# Tuning a minibinder against a Bacillota nucleotidyltransferase domain

The target was a polymerase beta nucleotidyltransferase domain-containing protein from Bacillota.

Target sequence: MNTLTKSNKMIVKQIRERMELFESFEQVYLFGSVLNFSTTYNDIDILIIYKEYSSEIGEQFKIIAEELGKVCGSFIDLTALSVEEEKDVVFLKKLKSHYLQMK

Starting binder: MKKKEFQISDNISIVISLSENMVTLELRSKGSHPLFFSFSRERYDEKFGNGELTDSTLIEVYREKAKRFEEKFDSESSRLAEFLNELKNQ

Here is the predicted structure of the unmutated complex.
Amino acid sequence: MNTLTKSNKMIVKQIRERMELFESFEQVYLFGSVLNFSTTYNDIDILIIYKEYSSEIGEQFKIIAEELGKVCGSFIDLTALSVEEEKDVVFLKKLKSHYLQMK
Amino acid sequence: MKKKEFQISDNISIVISLSENMVTLELRSKGSHPLFFSFSRERYDEKFGNGELTDSTLIEVYREKAKRFEEKFDSESSRLAEFLNELKNQ
């Protein structure tokens, strides 16, 4: 069974159809094995960047997690950090363009 | 939804939430913006059983996520390093 390849295409589509979920967030990226056309991957890796922290960011993150978990299945792996923390970790630069920017 | 907050040290706390489909971690430290992680409740249940929140299982989940984050991105950020150092003292 090689449904994982079909899952990659469906995952991108499902996220694109739900971009309003990310209205409060600055940037959204897919990265990791989900972007390879190989037949396997461990997780669907999503990076979310927020600009200003508020309690709404925490609440909206949980809503996003639940909605994507319902639709995209059990391998969703979400990470959110602020613009300031991204500057410290240099996450996107270390990906060397191996990401798909969705927002 | 089940929710627990853990004070790891004076500077570090973790809020862990379980919902129907997801486990969510909010990692806070003084002077920084929170980090958030979320992953499937199904994978949590498979690894830890009936999905109950216990301090040891949730800390182990956080440690594994933090370790994989550091390995994957090889960050020398002082804030991430601070989180990982606090966890090593558990």

All structures and outcomes described here were computed, not measured.

## 1. Ser38Met and Asp74Phe

The model suggested that Ser38Met with Asp74Phe left affinity far lower than before. Binder Ser38 had paired its backbone with target Leu78 and nestled against Phe61, while Asp74 only grazed target Lys94. The mutant had no reliable pose and was dropped. Methionine may have crowded the paired strands, but neither mutation was tested alone.

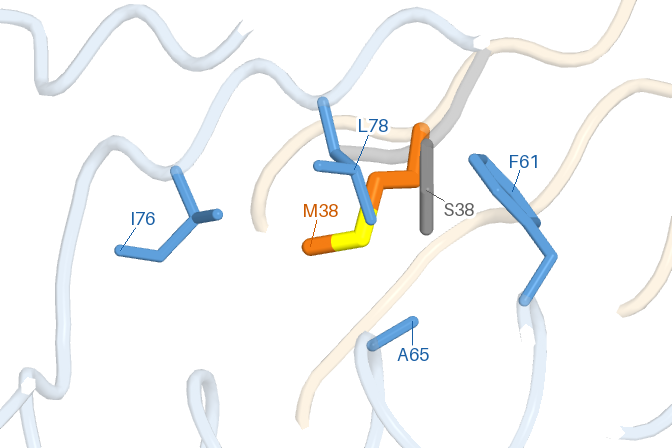
Ser38Met near target Phe61 and Leu78, with the old side chain gray, the new one orange and target residues blue. Only one of the repeated predictions is pictured each time, with dashes for its possible hydrogen bonds; the discussion ignores those that don't recur across predictions.

## 2. Phe69Ile and Leu80Ser

With Phe69Ile and Leu80Ser, the binder was expected to bind less tightly. Its Phe69 ring had rested on target Thr79 and Phe91, whereas the shorter isoleucine made no lasting contact. Position 80 stayed off the interface, although a polar serine could have loosened the binder's own packing. The starting design was retained.

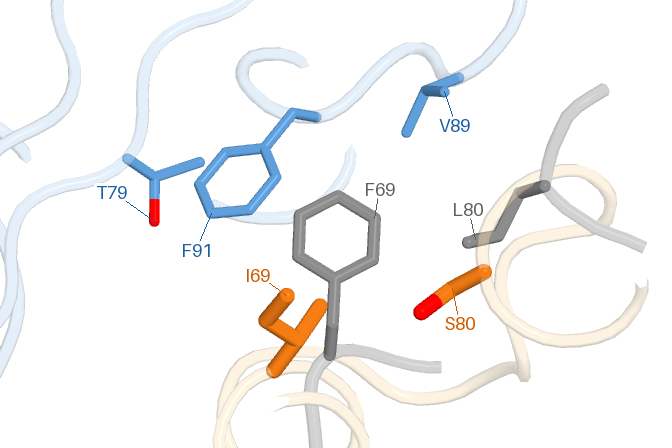
Phe69Ile and Leu80Ser, with target Thr79, Val89 and Phe91.

## 3. Ser40Leu

Predicted binding with Ser40Leu worsened sharply. Binder Ser40 had sat against target Ser74 and hydrogen-bonded to its backbone. Leucine is bulkier and lacks a hydroxyl, so it probably fitted this polar spot poorly. No dependable complex emerged, and serine stayed.

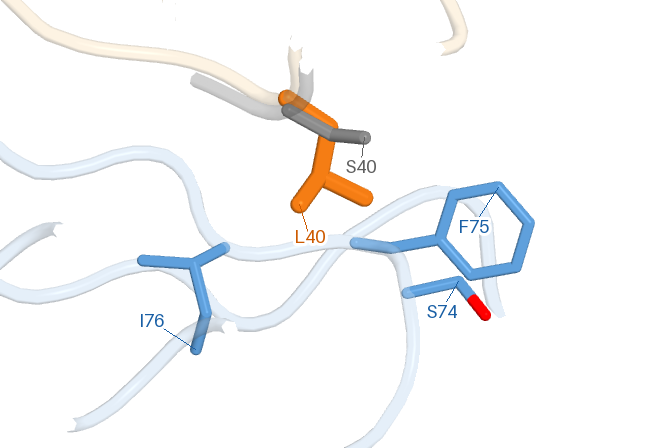
Ser40Leu beside target Ser74, Phe75 and Ile76.

## 4. Phe73Ser and Ser77Tyr

The model suggested that Phe73Ser with Ser77Tyr left affinity about where it was. The binder gave up Phe73's packing against target Phe31, Phe91 and Leu95, but its new Tyr77 lay against target Val89 and Phe91. One aromatic ring may have compensated for the other on this hydrophobic patch. Neither mutation was kept.

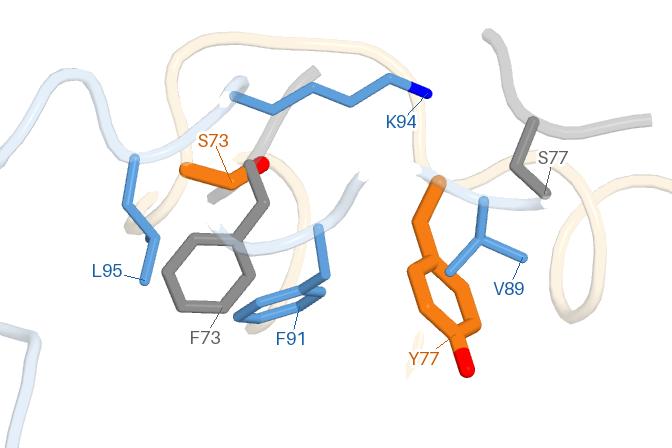
Phe73Ser and Ser77Tyr near target Val89, Phe91 and Leu95, with the old binder superimposed on the new pose.

## 5. Ser17Asp and Glu76Ala

With Ser17Asp and Glu76Ala, the binder was expected to bind about as tightly. Asp17 turned a glancing contact with target Lys62 into a salt bridge, while position 76 still only brushed target Lys94. Binder Asn21 lost its hydrogen bonds to target Glu66, perhaps offsetting the gain. The starting design remained the best so far.

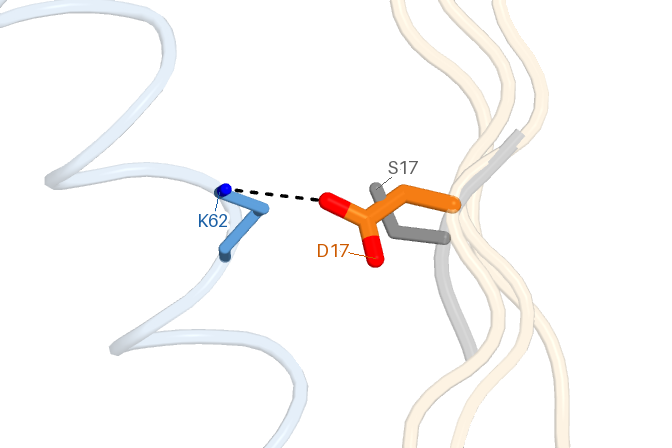
Ser17Asp beside target Lys62.

## 6. Pro34Met

Computed binding with Pro34Met worsened greatly. Binder Pro34 had packed against target Tyr53, its backbone hydrogen-bonded to Tyr50. Proline's ring restrains a loop and sits well on aromatic faces, and flexible methionine probably could not preserve that arrangement. The mutant found no convincing pose and was set aside.

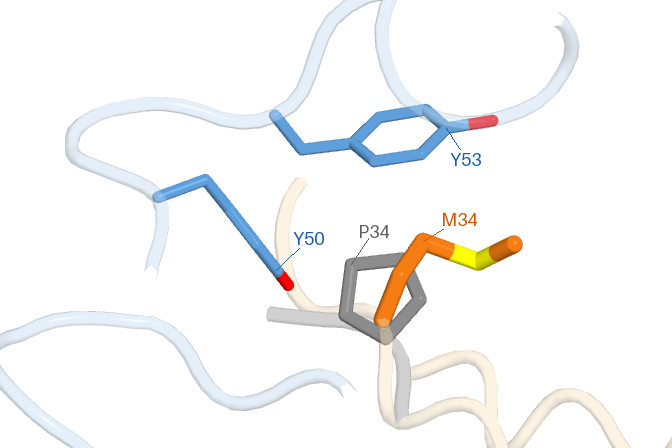
Pro34Met beside target Tyr50 and Tyr53.

## 7. Ser32Arg

The model suggested that Ser32Arg left affinity higher than before. The binder's serine had scarcely reached target Glu85. Arginine lay along that residue and formed salt bridges with both it and target Asp88, its length and positive charge apparently suiting the acidic helix. Although binder Ser40 lost its hydrogen bond, this mutant became the best design so far.

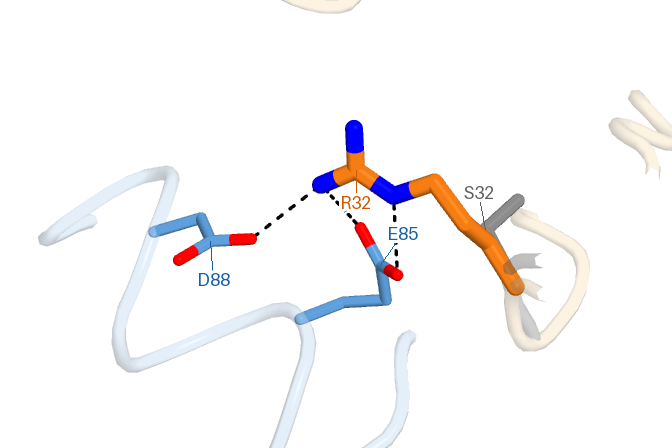
Ser32Arg with target Glu85 and Asp88.

## 8. Asn21Gln and Pro34Gln

With Asn21Gln and Pro34Gln, the binder was expected to bind far less tightly. Its Asn21 had held target Glu66 through side-chain and backbone hydrogen bonds, and Pro34 had met the target's tyrosines. The mutant could not be placed reliably and was discarded. Losing proline might alone explain this, so the effect of lengthening residue 21 remained unknown.

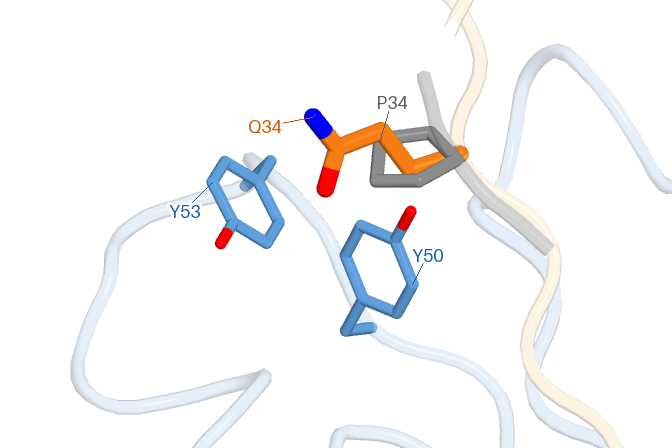
Pro34Gln near target Tyr50 and Tyr53.

## 9. Arg32Glu

Predicted binding with Arg32Glu worsened. Reversing the charge removed the salt bridges to target Glu85 and Asp88, and neighboring binder His33 lost its hydrogen bond to target Ser82. Glutamate held no stable contact, as would be expected of an acid facing other acids. Arg32 was retained.

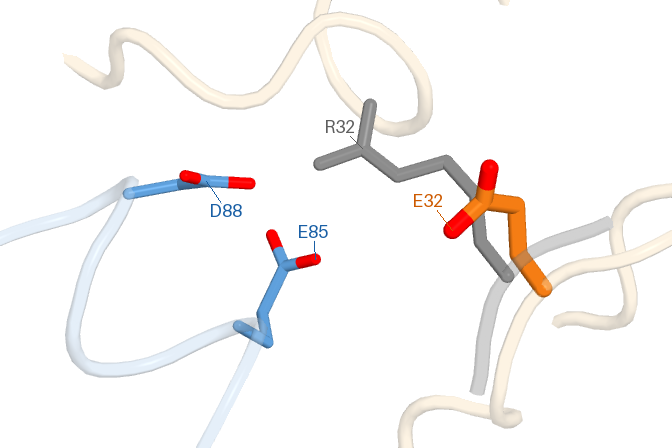
Arg32Glu with target Glu85 and Asp88.

## 10. His33Arg and Lys72Glu

The model suggested that His33Arg with Lys72Glu left affinity much lower than before. Binder His33 had fitted against target Tyr50 and Tyr53 and hydrogen-bonded to Ser82, while Lys72 had formed a salt bridge with target Asp45. A poorly fitting arginine, repulsion between acids, or both could explain why no credible pose remained. The pair was dropped.

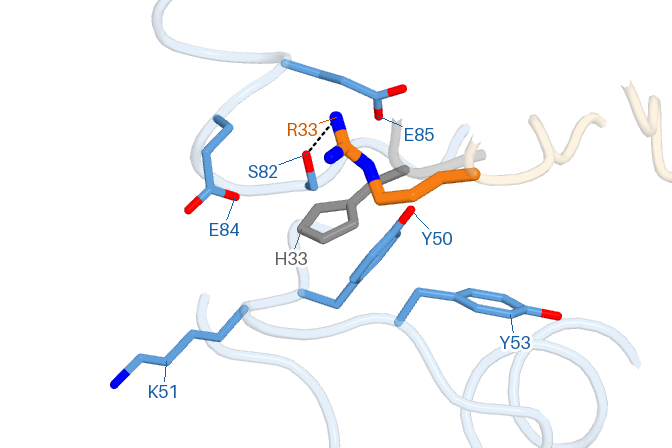
His33Arg among target Tyr50, Tyr53, Ser82 and Glu84.

## 11. Lys72Asn

With Lys72Asn, the binder was expected to bind roughly as tightly. Asparagine lost the salt bridge to target Asp45 and only skimmed target Lys94, but binder Arg68 took over the pairing with Asp45. Lysine therefore seemed dispensable when another cation could stand in. The mutation was not carried forward.

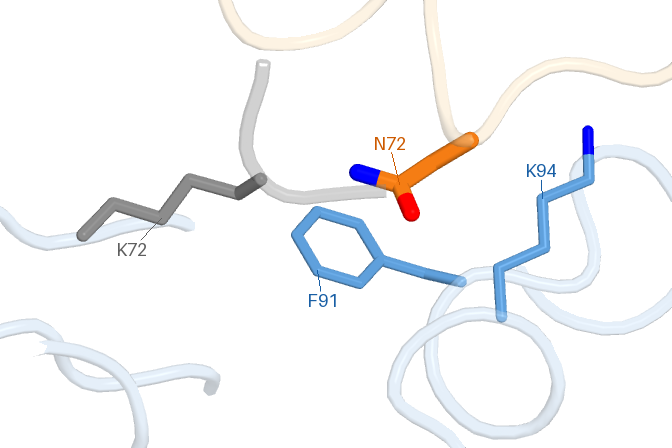
Lys72Asn near target Phe91 and Lys94, with the old binder superimposed on the new pose.

## 12. Ser17Thr and Lys65Arg

Modelled binding with Ser17Thr and Lys65Arg improved. Threonine, larger by a methyl group, packed against target Lys62, which serine had only grazed. Arginine preserved the salt bridge to target Asp77 while offering more hydrogen-bond donors. Either could have helped, and both joined Arg32 in the best design so far.

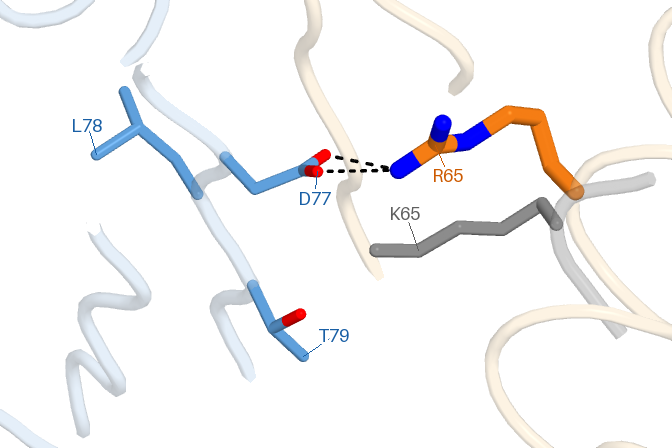
Lys65Arg with target Asp77, Leu78 and Thr79.

## 13. Thr24Val and Leu80Ile

The model suggested that Thr24Val with Leu80Ile left affinity higher than before. Valine kept threonine's contacts with target Phe61 and Lys62, but presented a methyl in place of a hydroxyl, plausibly a better match for an aromatic ring. Ile80 stayed off the interface, although nearby binder Phe73 gained packing on target Val89 and Ser77 a hydrogen bond to target Asp88. Both mutations were kept, their contributions unresolved.

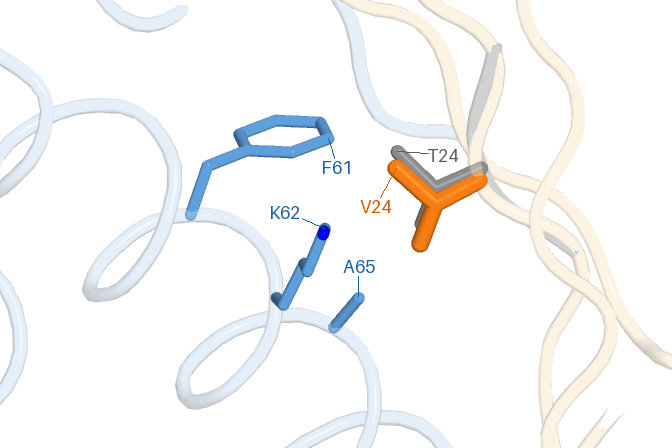
Thr24Val against target Phe61, Lys62 and Ala65.

## 14. Ser38Pro

With Ser38Pro, the binder was expected to bind much less tightly. Proline lacks an amide hydrogen and distorts β-strands, so it probably disrupted the backbone pairing with target Leu78. As with the methionine-containing mutant, no trustworthy pose was found. Ser38 stayed.

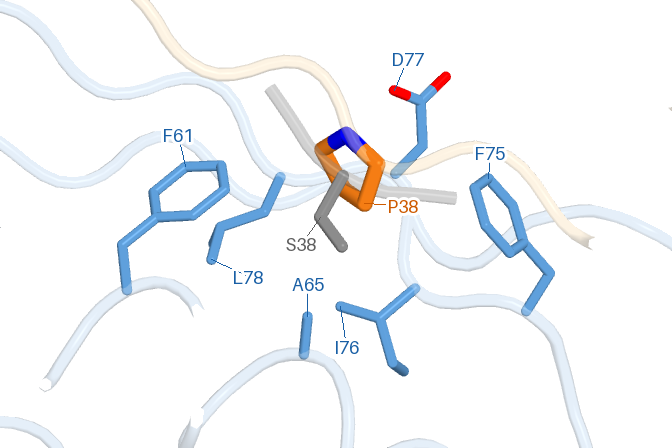
Ser38Pro near target Phe61, Ile76 and Leu78.

## 15. Pro34Ser and Arg43Lys

Predicted binding with Pro34Ser and Arg43Lys worsened markedly. Ser34 lost the hydrogen bond to target Tyr50 and the packing on Tyr53. Binder Arg43 had formed a salt bridge with target Asp43 and engaged Ser74 and Phe75, whereas lysine merely brushed Asp43. Binder Asn21 also lost its hydrogen bonds to target Glu66. Either mutation could have been responsible, and neither was kept.

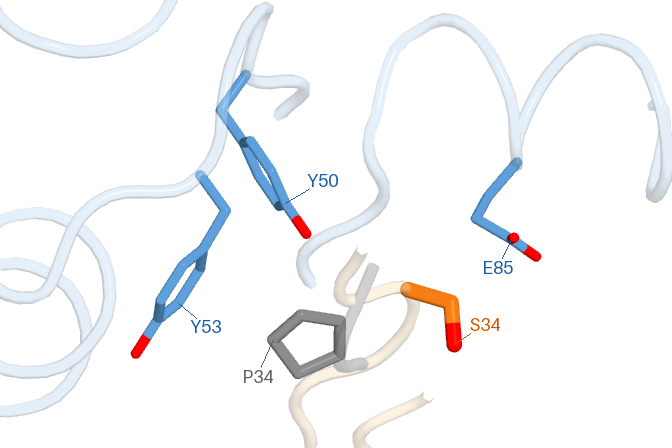
Pro34Ser near target Tyr50, Tyr53 and Glu85.

## 16. Val24Ala and Phe39Met

The model suggested that Val24Ala with Phe39Met left affinity lower than before. Alanine still touched target Phe61 and Lys62, but offered less nonpolar surface. Met39 lost phenylalanine's faint contact with target Ile76, and binder Arg43 no longer packed on target Phe75. Thinner packing at either position was a plausible cause, and the mutant was dropped.

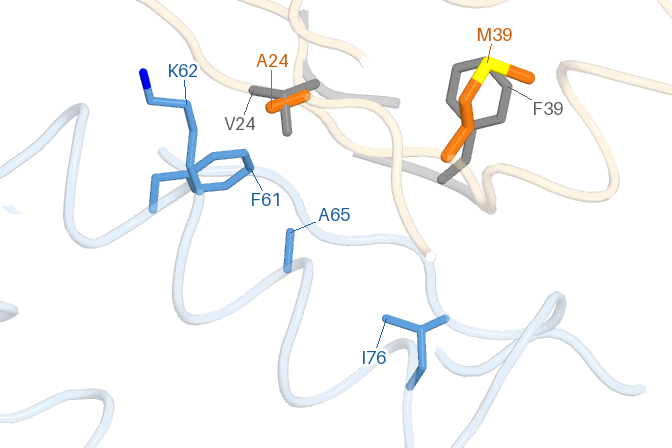
Val24Ala and Phe39Met, with target Phe61, Lys62 and Ile76.

## What the predictions favored

The best design overall was mutant 13, carrying Ser17Thr, Thr24Val, Ser32Arg, Lys65Arg and Leu80Ile. It was predicted to bind far better than the starting design, with a confidently modelled interface.

Final binder: MKKKEFQISDNISIVITLSENMVVLELRSKGRHPLFFSFSRERYDEKFGNGELTDSTLIEVYRERAKRFEEKFDSESSRIAEFLNELKNQ

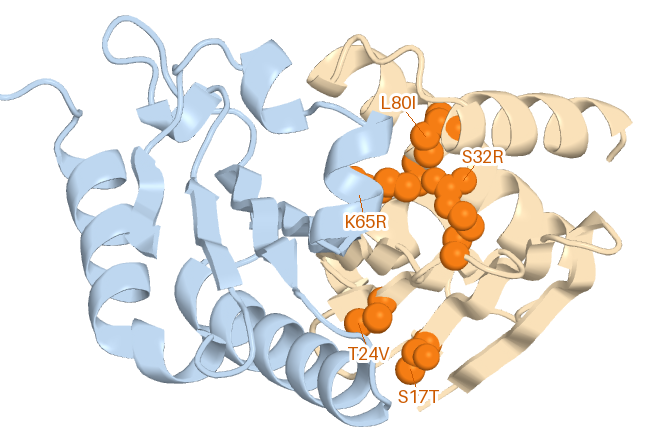
The final complex, with the target pale blue, the binder pale orange and side chains that differ from the start as orange spheres.

The predictions favored an intact binder strand, with Phe36 and Ser38 pairing their backbones with target Ala80 and Leu78. They preferred small serines at binder positions 38 and 40, and His33 and Pro34 against the target's tyrosines. Valine at 24 appeared to suit target Phe61, and aromatic side chains such as binder Phe69 and Phe73 the patch around target Phe91.

Around this core, the target's acids were best met by positive charge: binder Arg32 for Glu85 and Asp88, Arg43 for Asp43, Arg65 for Asp77, and Arg68 or Lys72 for Asp45. Target Glu66 was held by hydrogen bonds from binder Ser19 and Asn21.

Single mutations argued against an acid at binder position 32, bulk at 40 and proline at 38. Every mutant that replaced Pro34 was predicted to bind far worse, making that proline a residue to preserve.